Student: Where oily side chains lie among charged ones, a binder has to shut out water without stranding a charge. How does a 64-residue minibinder manage that on a bacterial PIN domain nuclease?

The target is: MEEIDAKVKKLFKGHQVVGLDTMPFIYSLEARKPYIPFLKSIFYYIEKGLAKGVTSVITLIEILVKPIKDQNLKAVRNYKFVLNNFPNLKMVNIDTNVAEKGAELRALYGIRTPDALQVASAIENQATIFLSNDYNLKKIKEIEIVLLKQMMDQFK

The starting binder is: MSEELKEELFESMDWVIEEYGEDGEKEESKAPFFIDPRVALSFYRRLIRDNGLEEEFEEYRRRR

The predicted pose of the binder on its target:
């Protein structure tokens, strides 16, 4: 635990804004045990203000699918409330600037549109790292892509 | 804080307490999408305290 916290603090040191893909949120909801200690630490330090988190409305799409399918309206409202009110976490809209940056990323790297929009949202909102688990994003040069799985493997 | 935001806070906090207990340790698999129920309750309690809503929330809990 303390080594995980030190690693997360080191990751955030030198970065004031961290971009978040959908997987930190989805893995937390699925309680994926190998990732839980890191995800708890990541969200804890965002809450405490060590860094600001940025994600886009693409994350909202992904987290609402299951509760909507389950007709669990209280979960839908709760997930929206937490995402909109979590300290130091900003969920940004996809405007024309983000769309244009996303088009550039797609043209350069051939990545899928949802991925391009998530990364573009982070870039356009001053993020200097982007936390994901999608290896296909590592080819992107415009922002440092940090794979949570690789961070975890360093604790062997 | 607006009345609508206050109601959303109360409903959200109440739902987490019902699902995970007052201390958030009932079941880990049902945590709100990116935070531990204990962290979520800490966040909600801070909002309650910072807005002076402690008595209103207790009354909300009694009436439902």
């Amino acid at each position: 635990m303390e080594e995980i916290d030190a690693k997360v603090k080191k990751l955030f040191k030198g970065h004031q804004v961290v971009g978040l893909d959908t997987m930190p949120f989805i893995y937390s909801l699925e309680a994926r045990k190998p990732y839980i200690p890191f995800l708890k630490s990541i969200f804890y330090y965002i809450e405490k203000g060590l860094a600001k988190g940025v994600t886009s409305v693409i994350t909202l799409i992904e987290i609402l699918v299951k509760p909507i399918k389950d007709q669990n309206l209280k979960a839908v409202r709760n997930y929206k409330f937490v995402l909109n009110n979590f300290p130091n976490l900003k969920m940004v809209n996809i405007d024309t600037n983000v769309a244009e940056k996303g088009a550039e990323l797609r043209a350069l790297y051939g990545i899928r549109t949802p991925d391009a929009l998530q990364v573009a949202s982070a870039i356009e909102n001053q993020a200097t790292i982007f936390l994901s688990n999608d290896y296909n994003l590592k080819k992107i040069k415009e922002i440092e892509i940090v794979l949570l799985k690789q961070m975890m493997d360093q604790f062997k | 804080m607006s009345e609508e935001l206050k109601e959303e806070l109360f409903e959200s906090m109440d739902w987490v307490i019902e699902e995970y207990g007052e201390d958030g340790e009932k079941e880990e698999s049902k945590a709100p999408f990116f935070i531990d129920p204990r962290v979520a309750l800490s966040f909600y309690r801070r909002l309650i305290r910072d807005n002076g809503l402690e008595e209103e929330f207790e009354e909300y809990r009694r009436r439902r």

Tutor: We can follow it swap by swap, comparing each design with the current lead. All structures and outcomes here are computed, not measured.

Student: The model cannot place the starting binder reliably, so its loop residue A31 has no known partners. Is A31V a help, a hindrance, or neither?

Tutor: A predicted help, and it becomes the current lead. The binder now settles, with V31 grazing target N72, A75 and Y79. Such light contact hardly explains the gain.

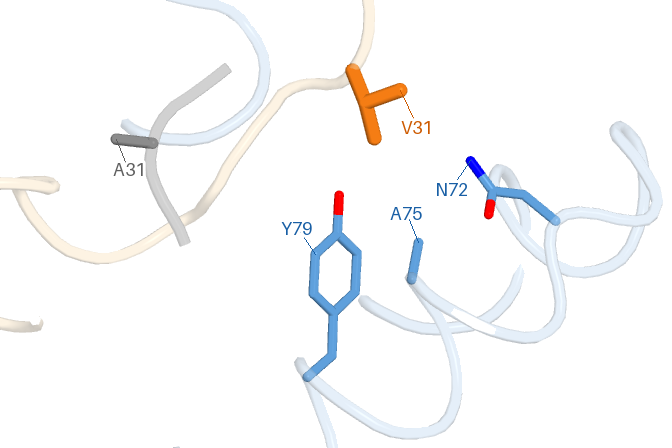
A31V beside target N72, A75 and Y79, with the old side chain gray, the new one orange and target residues blue. Throughout, dashed lines are the polar contacts of just the one model drawn; only those that persist from model to model count as bonds in the text.

Student: In the binder's first helix, W15 rests against target K74, A75 and N78. What is the expected outcome of W15F?

Tutor: Probably unchanged binding, so W15 stays. Phenylalanine meets the same residues, suggesting they don't need the larger ring. Binder D36 loses its salt bridge to target K40.

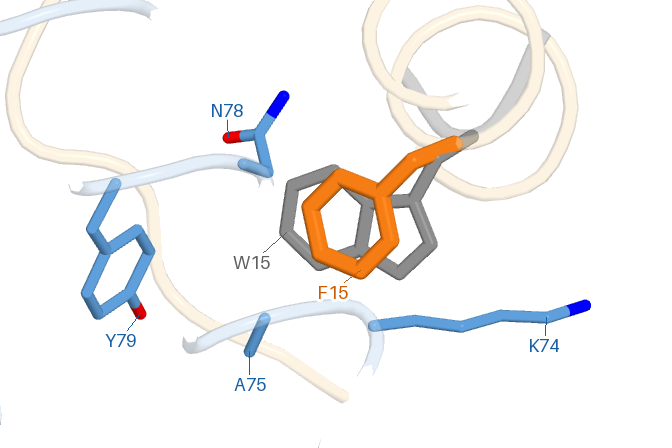
W15F with target K74, A75, N78 and Y79.

Student: Binder loop residue P32 touches target L29, and its backbone hydrogen-bonds to target Y79. How would binding shift with P32I?

Tutor: It would probably not shift, and proline stays. Isoleucine keeps both interactions and reaches target A31, apparently to little benefit.

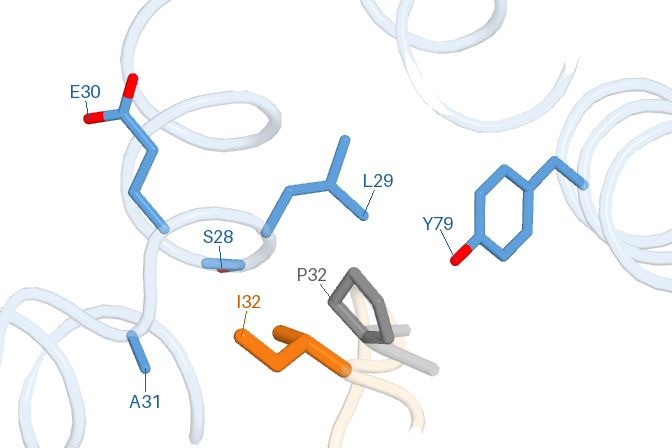
P32I with target L29, A31 and Y79.

Student: In the binder's second helix, F43 lies against target N85, F86 and P87. Does F43V weaken binding?

Tutor: No, predicted binding looks unaffected, and the current lead stands. Valine loses N85, but binder R46 meets target P87 and binder L47 meets target F81, which may compensate.

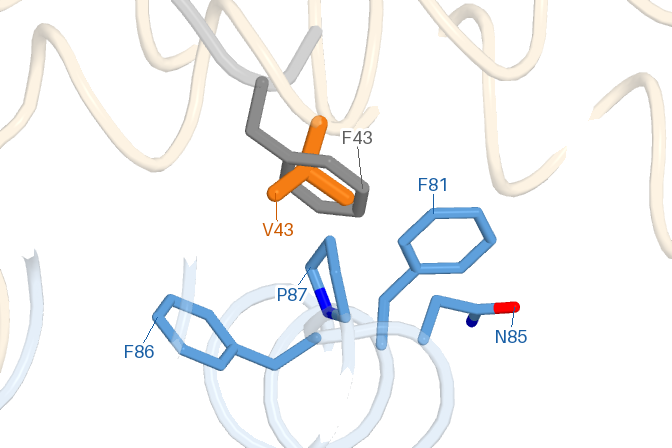
F43V with target F81, N85, F86 and P87.

Student: The binder's loop residue F34 contacts target F25, L29, I63, Y79, V82 and L83, with a backbone hydrogen bond to S28. How does F34P alter recognition?

Tutor: Predicted recognition improves, giving a new current lead. Proline keeps only L29, I63 and Y79, while binder R38 and V39 reach target K40. Its ring restricts the backbone and may hold the loop in a useful shape, outweighing the lost contacts.

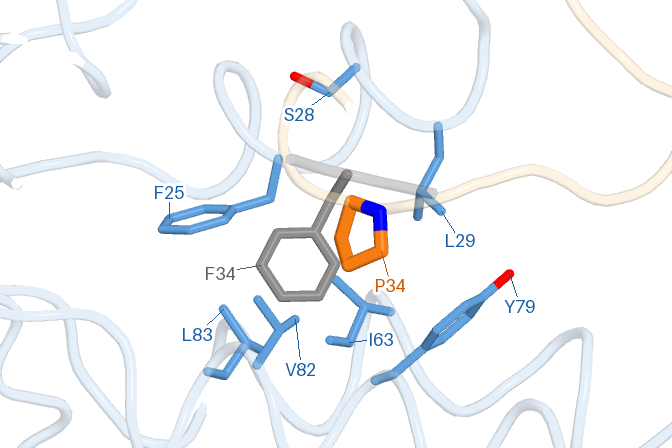
F34P with target F25, L29, I63, Y79 and V82.

Student: With that proline in place, binder P32 still meets target L29 and Y79. What is your verdict on P32I now?

Tutor: A hindrance, by prediction, so it is dropped. Its local contacts persist, but binder Y44 leaves target V82, and binder R38 nears the similarly positive target K40. The altered loop may accommodate a branched side chain less easily.

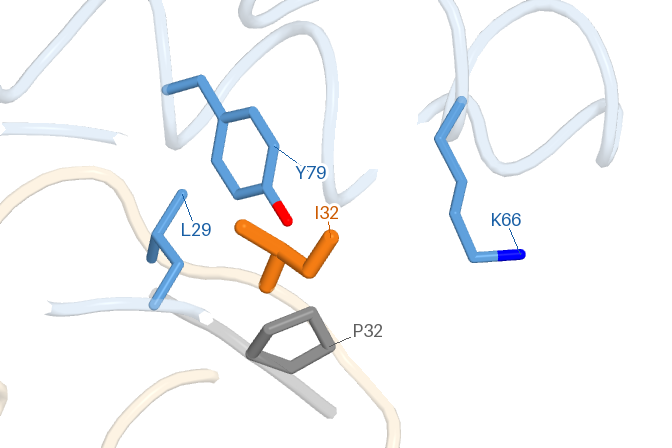
P32I with target L29, K66 and Y79.

Student: Binder E11, in the first helix, touches target K74 and forms a salt bridge with R77. What should we expect from E11I?

Tutor: Probably unchanged binding, so E11 remains. Isoleucine only brushes target R77 and N78, which suggests the salt bridge is dispensable.

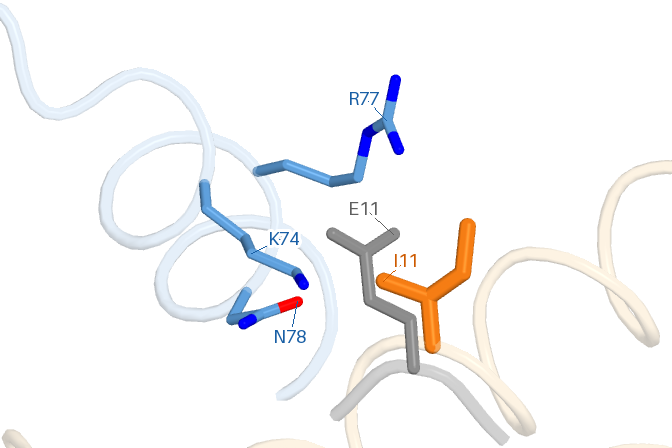
E11I with target K74, R77 and N78.

Student: Binder W15 now lies against target A75, N78 and Y79. How would binding respond to W15N?

Tutor: It would probably strengthen, and this becomes the current lead. Asparagine touches just target K74. A small polar residue may suit this largely polar edge better than a bulky ring.

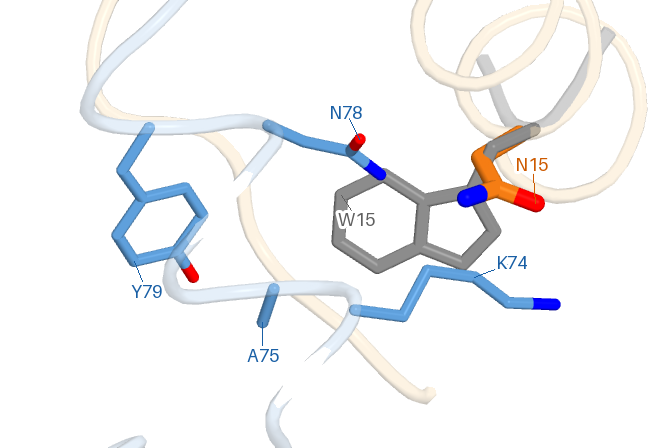
W15N with target K74, A75, N78 and Y79.

Student: Binder P34 sits against target L29, I63 and Y79. Does going back with P34F weaken binding?

Tutor: Yes, greatly, in the prediction, so proline stays. The binder no longer has a dependable placement. Phenylalanine was tolerated alongside W15, so the design may now rely more on the loop's stiffness.

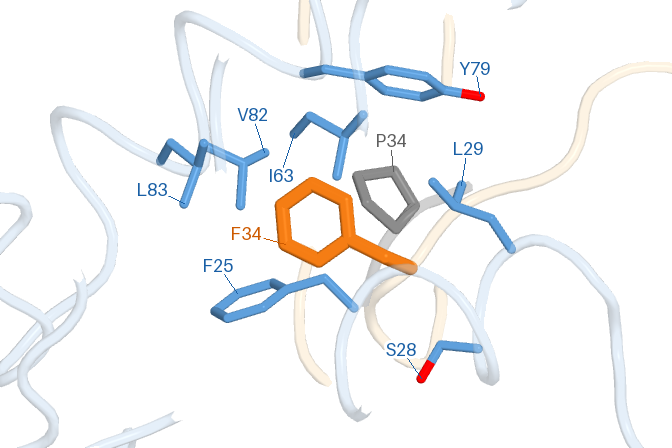
P34F with target F25, L29, I63, Y79 and V82.

Student: V39, in the binder's second helix, nestles among target K40, F43, Y44 and F86. What does V39E do to recognition?

Tutor: Predicted recognition worsens sharply, with no reliable complex, and we keep valine. Despite the nearby lysine, burying a carboxylate among aromatic rings probably costs too much.

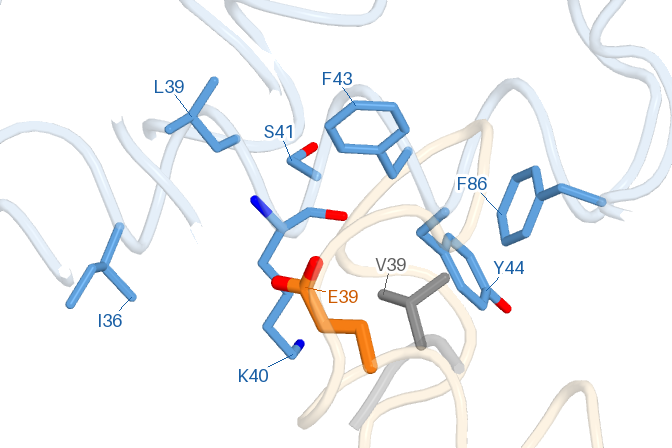
V39E with target K40, F43, Y44 and F86.

Student: Back to binder E11, beside target K74 and R77. Would E11P help, hinder, or neither?

Tutor: It is predicted to hinder badly and is discarded. The model loses any clear docking. Since isoleucine was tolerated, the likely cause is proline disrupting the helix, rather than the missing charge.

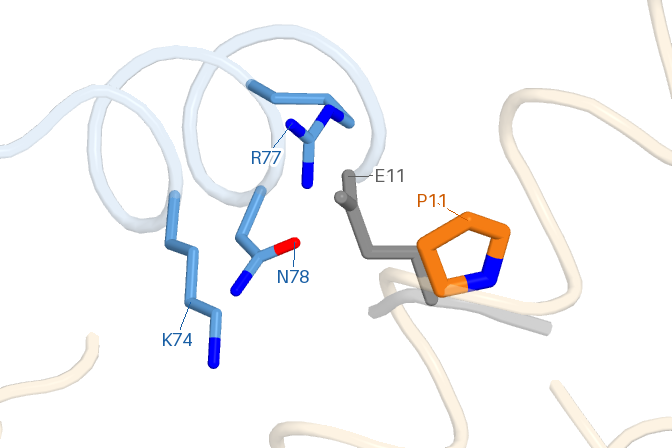
E11P with target K74, R77 and N78.

Student: F33, in the binder's loop, presses against target Y79 and V82. What is the expected result of F33I?

Tutor: Probably much diminished binding, so F33 stays. Isoleucine loses V82 and only skims target S28, L29 and Y79. The broad, flat ring seems to cover this hydrophobic patch in a way a branched chain cannot.

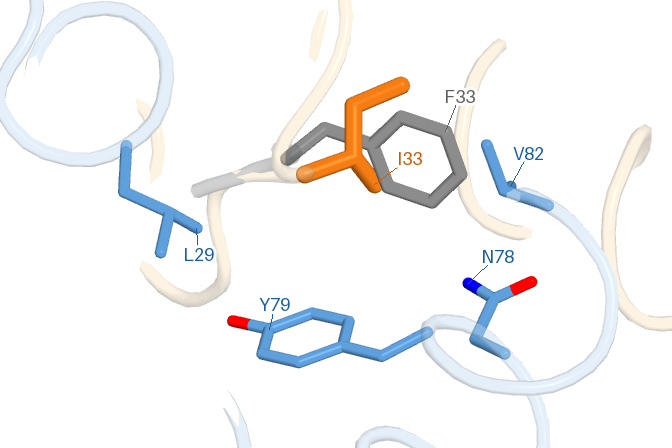
F33I with target L29, Y79 and V82.

Student: Binder F43 now contacts target E47, N85, F86 and P87. Which way would binding move with F43M?

Tutor: It would likely weaken, so we keep phenylalanine. Methionine holds F86 and P87 and gains V82, but gives up E47 and N85, while binder Y44 loses V82. Valine was tolerated in an earlier design, so a ring may matter only in this arrangement.

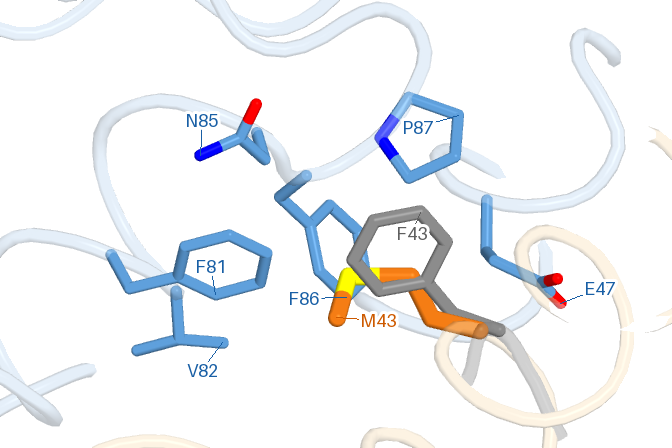
F43M with target E47, V82, N85, F86 and P87.

Student: Binder P34 still meets target L29, I63 and Y79. Does P34L weaken binding?

Tutor: Yes, severely, according to the model, which can no longer seat the binder with confidence. Proline stays. Leucine is hydrophobic too, but presumably cannot supply the same backbone restraint.

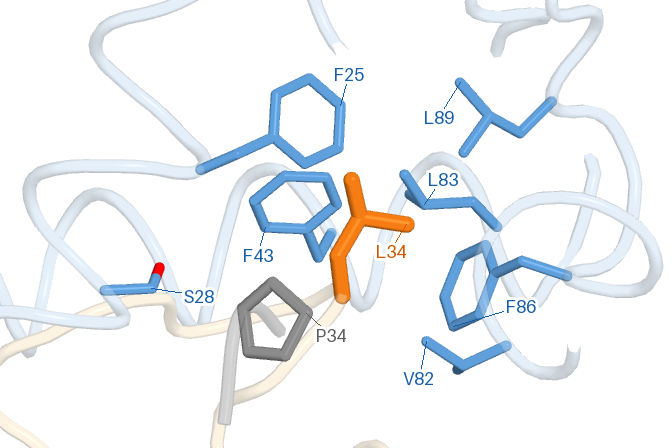
P34L with target F25, V82, L83 and F86.

Student: Binder N15 touches target K74. How does N15Y affect recognition?

Tutor: Predicted recognition becomes far worse, so asparagine remains. Tyrosine adds target A75 and N78, while binder E11 loses K74. Like tryptophan and phenylalanine, it may seat the helix less favorably despite touching more.

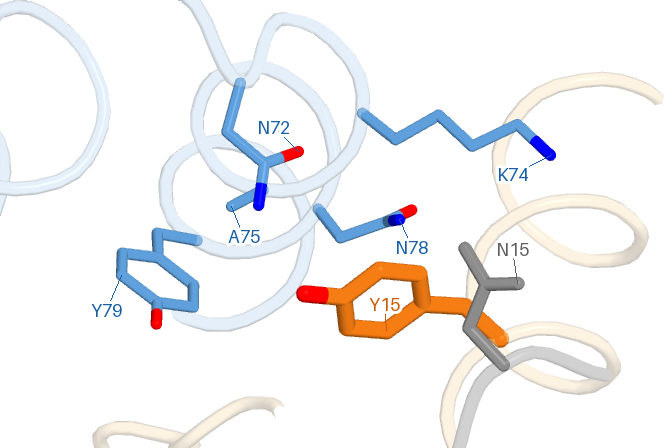
N15Y with target K74, A75 and N78.

Student: Binder P32 retains its contact with target L29 and its backbone bond to Y79. Your verdict on P32W?

Tutor: A large predicted hindrance, and it is set aside. Tryptophan keeps those and adds target A31, but binder E11 loses target K74 and binder F43 loses target E47. Bulk in the loop may displace both helices.

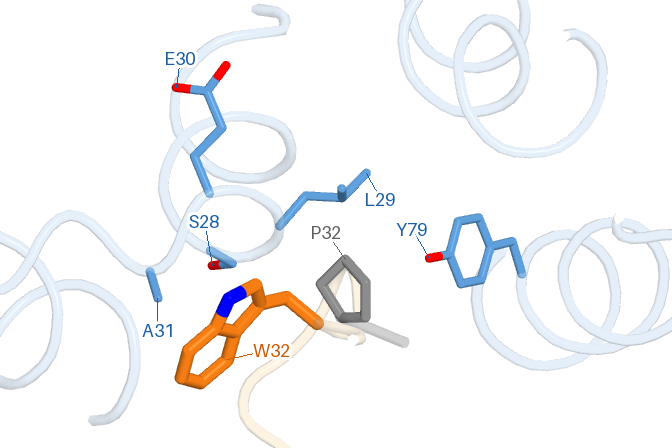
P32W with target L29, A31 and Y79.

Student: I35, in the binder's loop, tucks against target F25, F43 and F86. What outcome is expected for I35Y?

Tutor: Probably far weaker binding, with no trustworthy placement, so isoleucine stays. This phenylalanine-lined spot may lack both room for tyrosine and a partner for its hydroxyl.

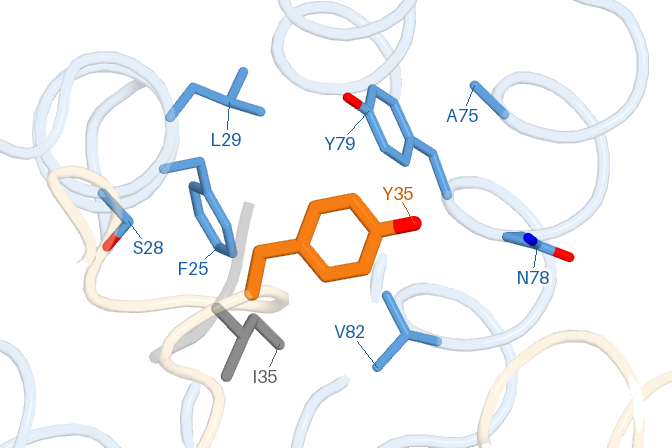
I35Y with target F25, L29, Y79 and V82.

Student: Consider binder P32 again, against target L29 and bonded to Y79. How would binding shift with P32G?

Tutor: It would probably strengthen, and glycine joins the current lead. It gives up L29 but keeps the bond to Y79. New backbone hydrogen bonds link binder V31 to target Y79, and binder F33 and D36 to target S28. Glycine's small size and flexibility likely let the loop settle closer.

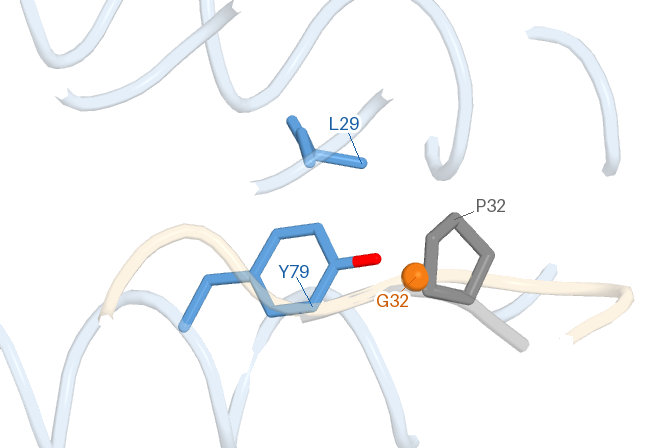
P32G with target L29 and Y79.

Student: In this loop, binder P34 touches target I63 and Y79. Does P34L weaken binding here?

Tutor: Yes, the predicted loss is large, and proline is kept. The model again finds no convincing complex, suggesting that freedom at position 32 does not replace restraint at 34.

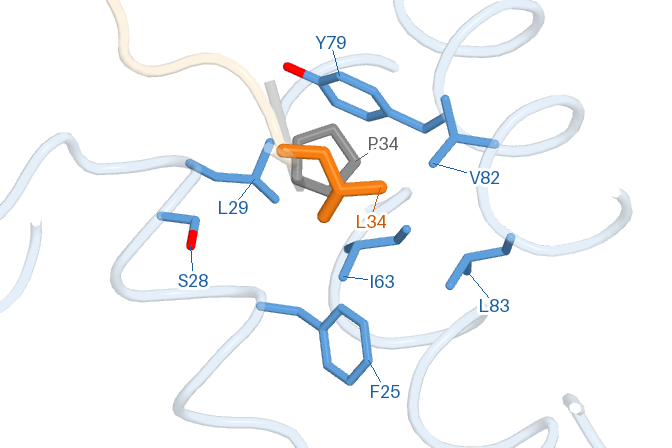
P34L with target F25, L29, I63 and Y79.

Student: Which design comes out best overall?

Tutor: The one carrying W15N+A31V+P32G+F34P. It is predicted to bind far better than the start, with a confidently modelled interface.

Its sequence is: MSEELKEELFESMDNVIEEYGEDGEKEESKVGFPIDPRVALSFYRRLIRDNGLEEEFEEYRRRR

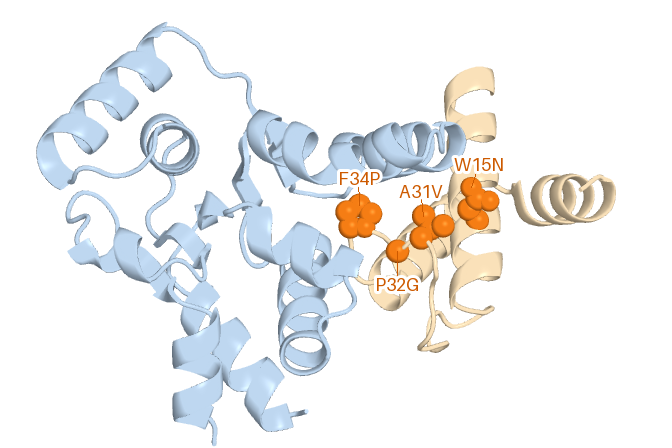
The whole final complex, with the target pale blue, the binder pale orange and side chains that differ from the start as orange spheres.

Student: So what does this target want from a binder?

Tutor: The predictions favor a closely fitted loop whose backbone hydrogen-bonds to target S28 and Y79. That loop does best with valine at 31, glycine at 32, an aromatic ring at 33 against target Y79 and V82, proline at 34, and a compact hydrophobe at 35 against target F25, F43 and F86.

In the binder's second helix, they favor a small nonpolar residue at 39 and phenylalanine over methionine at 43, both meeting target F86. The first helix rests L5, E8 and L9 against target F81, though these positions are untested, and prefers small, polar asparagine at 15.

The modelled losses warn against bulk at binder positions 32 and 35, rings at 15, charge at 39, proline at 11, and giving up the ring at 33 or the proline at 34.